# Side-chain changes in a nanobody designed against a DUF2294 family protein

The target was a DUF2294 family protein from Thermoleophilia.

Target sequence: MQGADVPLEGPDLTEAISAAMIALYARVYDHDRTSAITYINEDVVVCILKDILTSEETRLVAEGLHGAVIDKRVAFQTETEDEFTAAIERLTQRRVVAFMSANQTSPGIASELFFLEPRDPAEPAVSALVDV

Starting nanobody (VHH), numbered sequentially along the chain: QVQLVESGGGLAKPGGSLRLSCVATGTIIAILVMGWYRQAPGKDRELVAEITSSGSTKYADSVKGRFTISRDDAKNAVYLQMSDLKSEDTAVYYCNIVGITVSGSSFQSFKYWGQGTRVTVSS

The two are predicted to dock like this:
Amino acid sequence: MQGADVPLEGPDLTEAISAAMIALYARVYDHDRTSAITYINEDVVVCILKDILTSEETRLVAEGLHGAVIDKRVAFQTETEDEFTAAIERLTQRRVVAFMSANQTSPGIASELFFLEPRDPAEPAVSALVDV
Amino acid sequence: QVQLVESGGGLAKPGGSLRLSCVATGTIIAILVMGWYRQAPGKDRELVAEITSSGSTKYADSVKGRFTISRDDAKNAVYLQMSDLKSEDTAVYYCNIVGITVSGSSFQSFKYWGQGTRVTVSS
């Protein structure tokens, strides 16, 4: 087996997912301070993104226009759902069956929650190419 | 380091066809989104087509039904099949690739543009 297609696992997988989410956020927002951390527990992937607001959005929140900022973020996440879920499926090599987003403006935090198709109990936890 | 090499541009007659190719090389963990943009003289760069790693596509209204985007993940390549070309399609076409690389032991996002390939449609 040679190849660049070795599945990621453990910390490598969660770090790759965090990098992917940051990359997809940066497609739309000109804001380079967003950070991400990813947790995986069995069939659930949670990516928490911090420092998500642009300077304009921060100003709107300060003016009391939190609802407009949240509406805009929800629209972004809706329009980007295919990109998010495709990235997760590529990196985990598992199918995404549900996707949820939540946004907070004070502080500027988002969560991207992915539910994966449950594994067959007899199947290895990761399709690891470590050893066969 | 990731580099993009575009090819396939050139001169075409109205109604003709061209196929653009863009191949990414370097240390690539995954490519998340691949796309084609174009810029005509005096105009802003605009999206032409994009494709996700699941194969989901998006097209500009002006090219729907005439252009087809596809990707080959084994080659880290994206293609744009252009059919029924019109003079309005004359532009420099740029590929854009968004993905993940590794540097040392850290995973990092990347977003790279190609150098552009010219497409000219004239009679």
């Amino acid at each position: 087996m040679q190849g660049a297609d070795v599945p990621l696992e453990g910390p490598d997988l969660t770090e790759a997912i965090s990098a992917a989410m940051i990359a997809l956020y940066a497609r739309v927002y000109d804001h380079d301070r967003t950070s991400a951390i990813t947790y995986i527990n069995e069939d659930v992937v949670v990516c928490i993104l911090k420092d998500i607001l642009t300077s304009e959005e921060t100003r709107l929140v300060a003016e009391g226009l939190h609802g407009a900022v949240i509406d805009k973020r929800v629209a972004f996440q809706t329009e980007t759902e295919d990109e998010f879920t495709a990235a997760i499926e590529r990196l985990t090599q598992r199918r995404v069956v549900a996707f949820m987003s939540a946004n907070q403006t004070s502080p500027g935090i988002a969560s991207e929650l992915f539910f994966l198709e449950p594994r067959d109990p007899a199947e290895p936890a990761v399709s690891a190419l470590v050893d066969v | 380091q990731v580099q993009l090499v575009e090819s396939g541009g050139g001169l075409a007659k109205p109604g003709g066809s061209l196929r653009l190719s863009c191949v990414a090389t370097g240390t690539i963990i995954a490519i998340l989104v691949m796309g084609w943009y174009r810029q005509a003289p005096g105009k802003d760069r605009e999206l032409v087509a994009e494709i996700t790693s699941s194969g989901s596509t998006k097209y500009a209204d002006s090219v729907k039904g005439r252009f087809t985007i596809s990707r080959d993940d084994a080659k880290n390549a994206v293609y744009l099949q252009m059919s029924d070309l019109k003079s309005e399609d004359t532009a420099v076409y740029y590929c854009n690739i968004v993905g993940i690389t590794v540097s040392g032991s850290s995973f990092q996002s990347f977003k790279y543009w190609g150098q552009g390939t010219r497409v000219t449609v004239s009679s």

All structures and changes in binding described here were predicted computationally, and none was measured in the laboratory.

## CDR1 and the target's N-terminal stretch

The first variant, I29F in CDR1, was favored by the calculation over the starting design. The isoleucine had only grazed target L8, whereas the phenylalanine lay against target G3, A4 and L8 and formed a backbone-to-backbone hydrogen bond with A4. The broad ring probably offered this stretch a better nonpolar surface. Binder I31 also gained a backbone hydrogen bond to target R90, while binder D73 lost its salt bridge to R90 and binder I100 came away from target L91. This variant became the baseline.

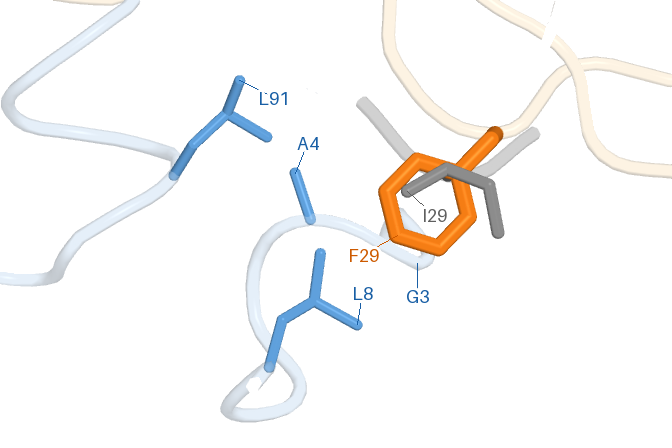
I29F beside target G3, A4, L8 and L91, with the old side chain in gray, the new one in orange and target residues in blue. Each close-up shows one of several predicted models, with close polar atoms joined by dashes; the text goes by what most predictions agree on, which may be fewer bonds.

At the next position, A30M was also favored and was carried forward. Alanine had made only marginal contact with target A4 and R90. Methionine packed against target R90 and L91, and its long, flexible side chain plausibly suited both the leucine and the aliphatic stem of the arginine. Binder I100 lost its contact with target A16. In the new baseline, binder F29 still rested on target L8.

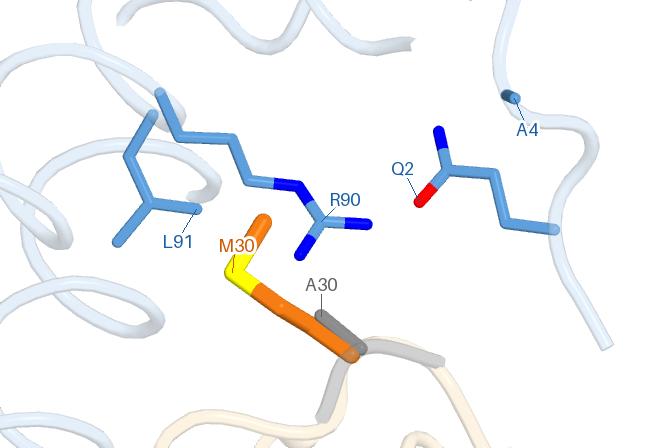
A30M with target Q2, A4, R90 and L91.

The calculation strongly disfavored F29L combined with M30E. Leucine hardly reached target L8, and the glutamate, although it packed on target R90 and formed a salt bridge with it, no longer covered L91. Elsewhere, binder K58 gained a hydrogen bond to the backbone of target E79, and binder K111 engaged target R27. The new polar contacts apparently did not make up for the lost nonpolar packing, though the cost could not be divided between the two changes.

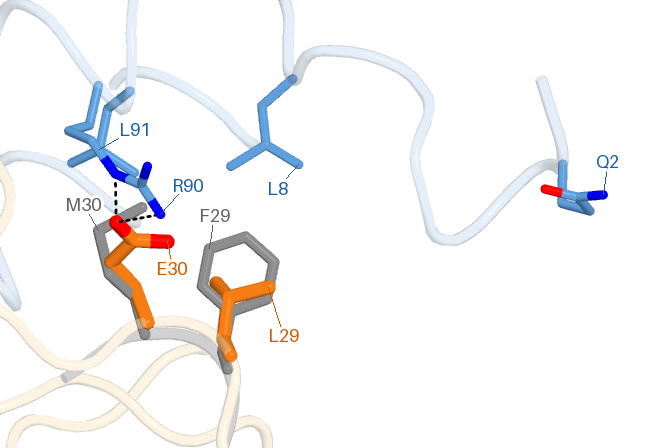
F29L and M30E with target Q2, L8, R90 and L91.

F29N, made alone, was disfavored relative to the baseline. The asparagine gave up the packing on target L8 and merely brushed A4. A small polar amide is a poor partner for a leucine, and the result supported the inference that position 29 benefited from a large hydrophobic group.

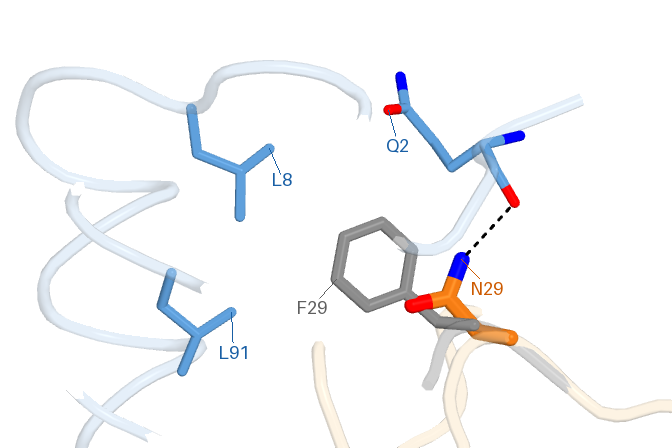
F29N with target Q2, L8 and L91.

## CDR2, CDR3 and the target helices

A variant carrying S53E in CDR2 and F107K in CDR3 was disfavored. The serine had only skimmed target A86 and R90, while the glutamate packed on R90 and made a salt bridge to it. At position 107, lysine kept the backbone hydrogen bond to target E15 and the packing on L8 and A16, but lost the ring's packing against D12 and E15. Binder S109 and K111 picked up contacts with target A19 and R27, respectively. A narrow lysine may have covered the helix less well than a flat ring, although its effect was not separated from that of S53E.

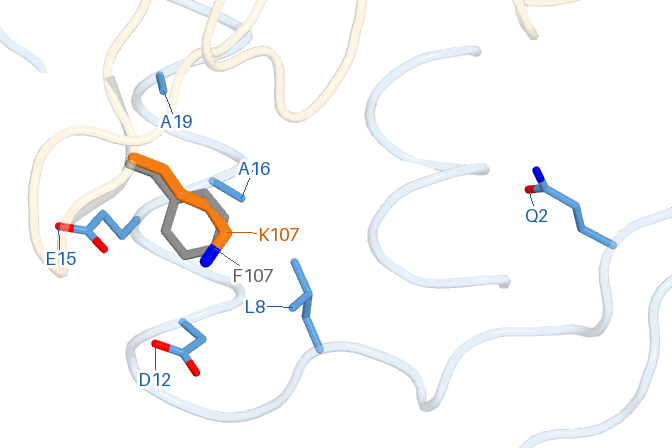
F107K with target Q2, L8, D12, E15, A16 and A19.

Pairing S54D with I100R was likewise disfavored, and the nanobody adopted a different pose. Binder S54 had been at the edge of target A86, and the aspartate found no stable partner. Binder I100 had sat on target A19 and A20; the arginine instead packed on and hydrogen-bonded to target T78 and formed a salt bridge with E81. An alanine patch offers nothing to compensate a charge, which may explain the move.

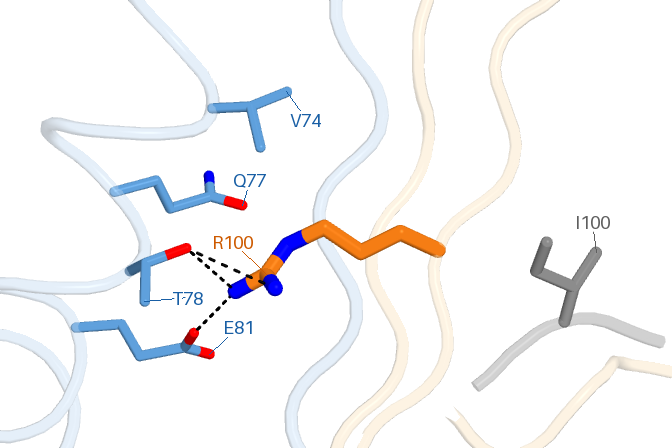
I100R with target V74, Q77, T78 and E81, with the previous binder superimposed on the new pose.

S105T together with F107N was heavily disfavored by the calculation, and the nanobody could not be placed on the target with confidence. In the baseline, binder S105 had lightly touched target D12 and E15, while F107 had spread across L8, D12, E15 and A16. Removal of the ring seemed the likelier cause, being the more drastic change, but no reliable contacts were available to support this.

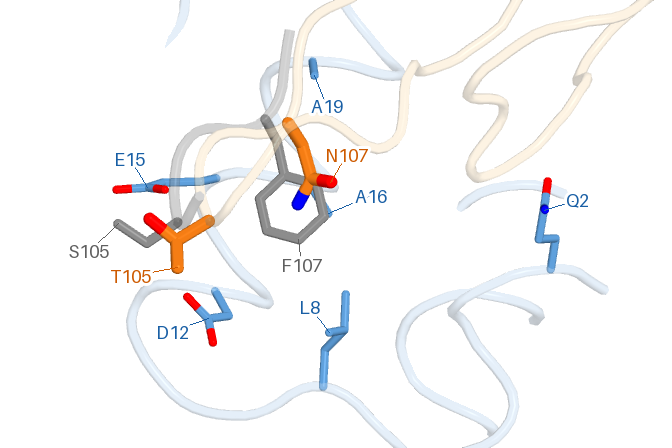
F107N and S105T with target Q2, L8, D12, E15, A16 and A19.

The combination of L32G and T52R was also strongly disfavored. Binder L32 had packed on target A20 and L24, and binder T52 on target E83. The variant took another pose, in which the glycine was barely in contact with target V97 and the arginine formed a salt bridge with E89 and a hydrogen bond to the backbone of V96. Deleting a hydrophobic side chain and inserting a long charged one could each have unsettled the original fit.

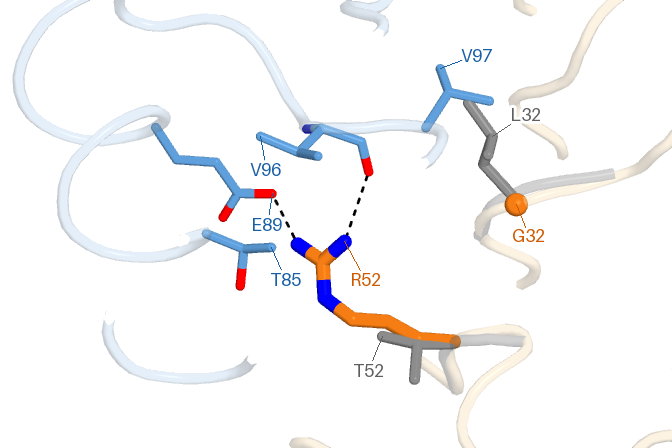
L32G and T52R with target T85, E89, V96 and V97, with the previous binder overlaid on the new pose.

## Around target R90 and L8

The single change M30I was disfavored. Isoleucine packed on target A4 and R90 but did not reach L91, which was contacted by binder I100 instead. Because both side chains are hydrophobic, shape was the probable difference: the shorter, β-branched isoleucine seemed unable to span R90 and L91 as methionine had.

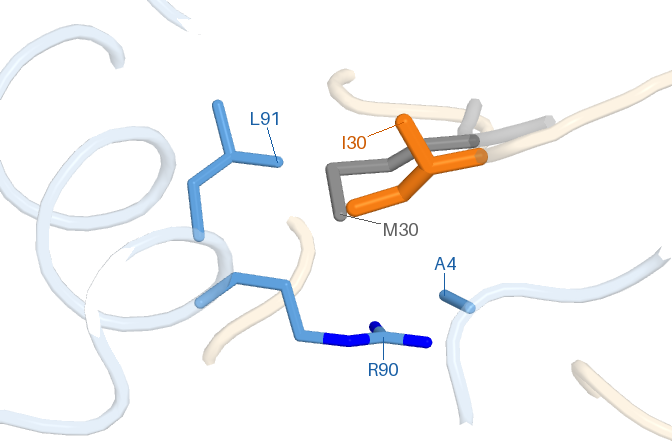
M30I with target A4, R90 and L91.

S53R alone was disfavored by a wide margin. The pose shifted, and the arginine formed a salt bridge with target E15, leaving the serine's place near A86 and R90. Binder V98 lost its packing on target R27, and binder K111 lost its hydrogen bond to the backbone of target A26. Relief of the like-charge approach between binder E50 and target E83 did not rescue the variant. Repulsion from R90 may have contributed, but the earlier variant with glutamate here had also been disfavored, so this peripheral position may simply have suited a small residue.

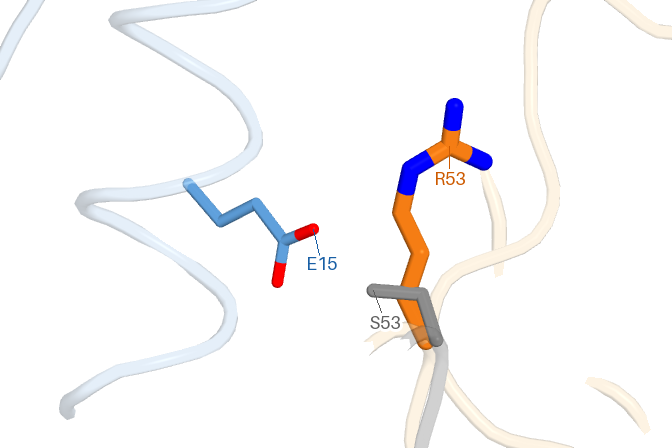
S53R with target E15, with the previous binder superimposed on the new pose.

The calculation was essentially indifferent to F107Y, and the baseline kept its phenylalanine. Tyrosine reproduced the packing on target L8, D12, E15 and A16 and the backbone hydrogen bond to E15. Added contacts of binder F29 with target L91 and binder S109 with target A19 brought no clear predicted benefit. Set beside the lysine and asparagine variants, this suggested that the aromatic ring was the useful feature and that a hydroxyl was tolerated.

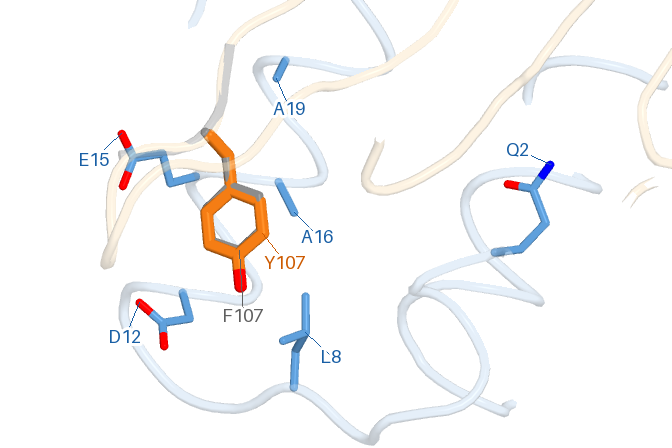
F107Y with target Q2, L8, D12, E15, A16 and A19.

F29M with K111H was disfavored. Methionine still packed on target L8 and added a backbone-to-backbone hydrogen bond with G3. Histidine kept the lysine's packing and hydrogen bond at target A26 and also touched R27. Binder K58 reached the backbone of target E79, and binder S109 contacted target A19. With so much retained or added, the contacts did not explain the result, although it was consistent with a preference for phenylalanine at position 29.

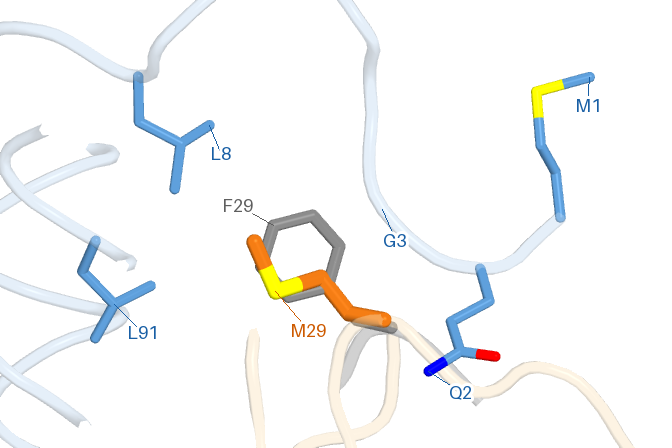
F29M with target M1, Q2, G3, L8 and L91.

## The helical face around target A23

The calculation sharply disfavored the variant containing M30S and V98I. Serine lost the packing on target R90 and L91 and made only glancing contact with A4 and R90. Isoleucine at position 98 packed on target A23 and R27, just as valine had. The visible loss was therefore at position 30, in line with the other replacements of the methionine, but a cost from the extra bulk at 98 could not be excluded.

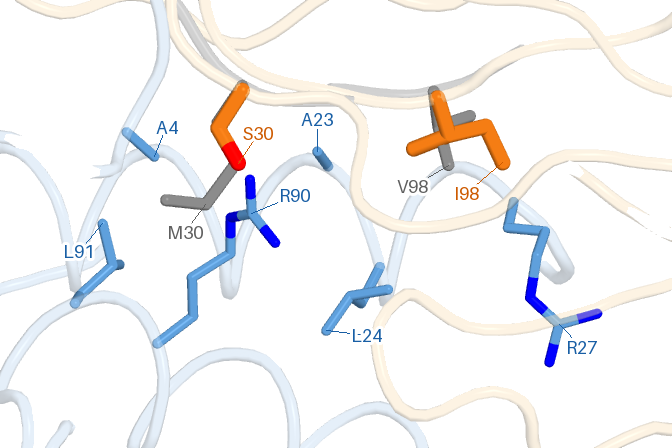
V98I and M30S with target A4, A23, L24, R27, R90 and L91.

L32F combined with T52K was strongly disfavored, and no dependable pose emerged. The changes removed the leucine that had lain on target A20 and L24 and the threonine that had lain on E83. Both variants that altered this pair had thus failed to keep the baseline pose, suggesting a close fit there. Since each put a long basic residue at position 52, neither showed what position 32 would tolerate alone.

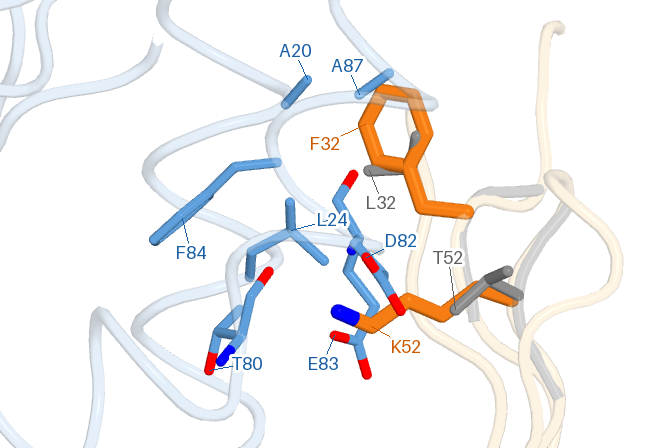
L32F and T52K superimposed on the earlier design's pose, with target A20, L24, T80, D82, E83, F84 and A87.

V98Y was disfavored by the calculation. The tyrosine packed on target A26 and R27 but lost the valine's contact with A23. Binder K111 exchanged its hydrogen bond to the backbone of target A26 for a salt bridge with D30, and binder S109 gained contact with target A19. The ring was probably too large to sit where the compact valine had.

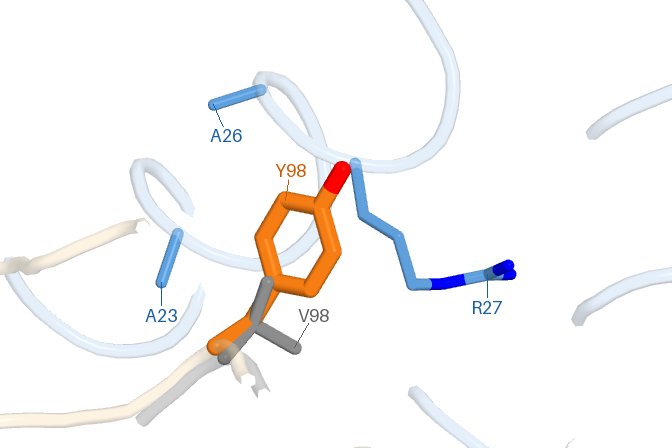
V98Y with target A23, A26 and R27.

Introducing G35K and S109N together was heavily disfavored and produced a different pose. Binder G35 had made no consistent contact, and the lysine formed a salt bridge with target D12. The asparagine left the serine's site on target I22 and A23, packed on D5, L8 and L91, and hydrogen-bonded to the backbones of D5 and V6. Position 35 normally lies within a β-strand of the nanobody, where a lysine might have crowded neighboring side chains, but neither change was tested alone.

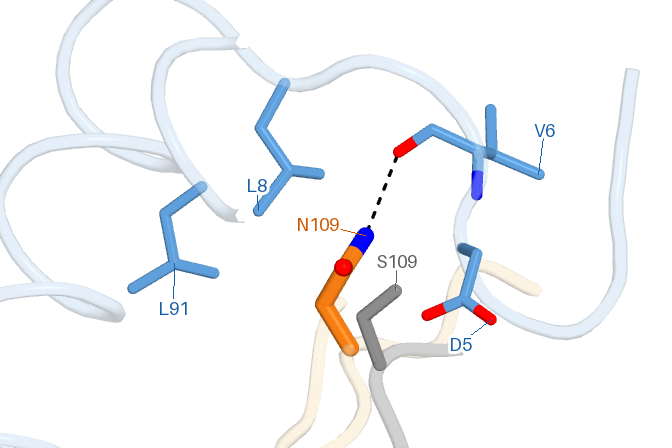
S109N with target D5, V6, L8 and L91, with the previous binder overlaid on the new pose.

V102R with S109P was favored by the calculation and became the baseline. Binder V102 had lacked a steady partner, whereas the arginine formed a salt bridge with target D12. Proline kept the serine's packing on target I22 and A23; its nonpolar ring may have suited that patch and stiffened CDR3. Binder K58 gained a hydrogen bond to the backbone of target E79, the salt bridge from binder D73 to target R90 returned, and binder I100 regained target A16. Either change, or both, could have produced the predicted gain.

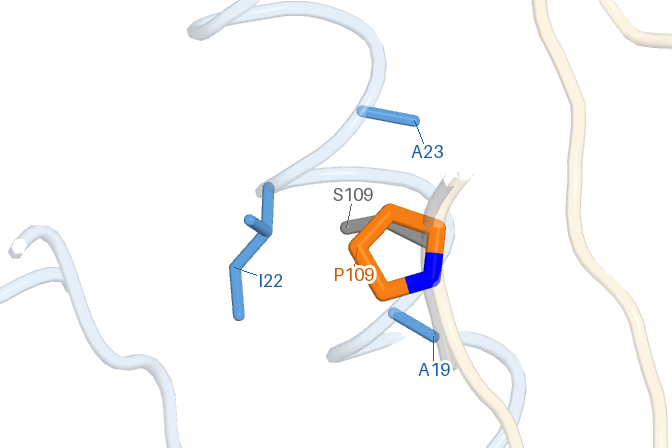
S109P with target A19, I22 and A23.

V33F was neither favored nor disfavored against this baseline and was not retained. Valine had packed on target R27 and E83, while phenylalanine touched only R27. The links from binder K58 to target E79 and from binder D73 to target R90 were also lost. The neutral outcome suggested that these polar contacts were dispensable, or that the larger ring offset their loss.

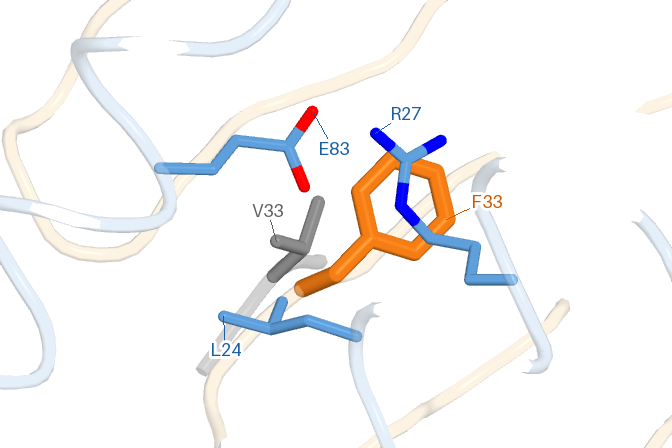
V33F with target L24, R27 and E83.

## The interface as a whole

The best design carried I29F, A30M, V102R and S109P. The calculation strongly favored it over the starting nanobody, and its interface was predicted with confidence.

Final sequence: QVQLVESGGGLAKPGGSLRLSCVATGTIFMILVMGWYRQAPGKDRELVAEITSSGSTKYADSVKGRFTISRDDAKNAVYLQMSDLKSEDTAVYYCNIVGITRSGSSFQPFKYWGQGTRVTVSS

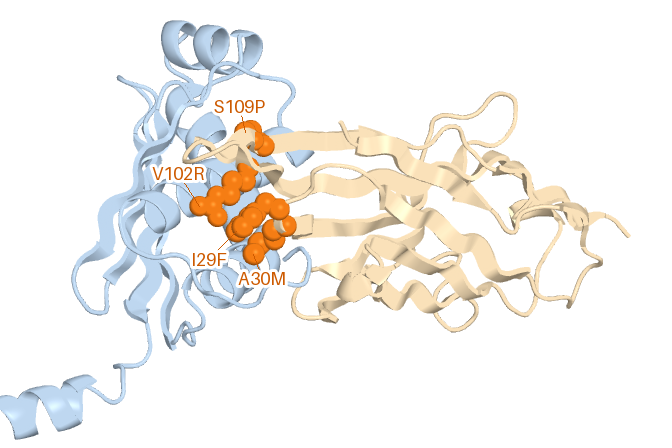
The whole final complex, with the target in pale blue, the binder in pale orange and the side chains that differ from the start as orange spheres.

The predictions favored a binder that covered the target's nonpolar patches with closely fitting side chains. The clearest preferences were for phenylalanine at binder position 29, against target L8, and for a long, unbranched methionine at 30, across target R90 and L91. Position 107 accepted either phenylalanine or tyrosine over target L8, D12, E15 and A16, and a compact valine suited position 98 on target A23 and R27. Binder L32, on target A20, L24 and A87, and binder I100, on target A16, A19 and A20, completed the hydrophobic surface. The case for keeping these two, and binder T52 on target E83, rested on paired changes.

Polar contacts accompanied this packing: binder E50 paired with target R27, D73 with target R90, and K111 with the backbone of target A26. An arginine at binder position 102, reaching target D12, was favored together with a proline at 109 on target I22 and A23.

The predictions argued against small or polar replacements at binder positions 29, 30 and 107, a bulky ring at 98, and arginine at 53. Variants with long basic residues at 35, 52 or 100 also lost the pose, although each carried a second change. New salt bridges were a poor guide to predicted binding, and the only favored variant that introduced one through a changed side chain also kept the existing packing.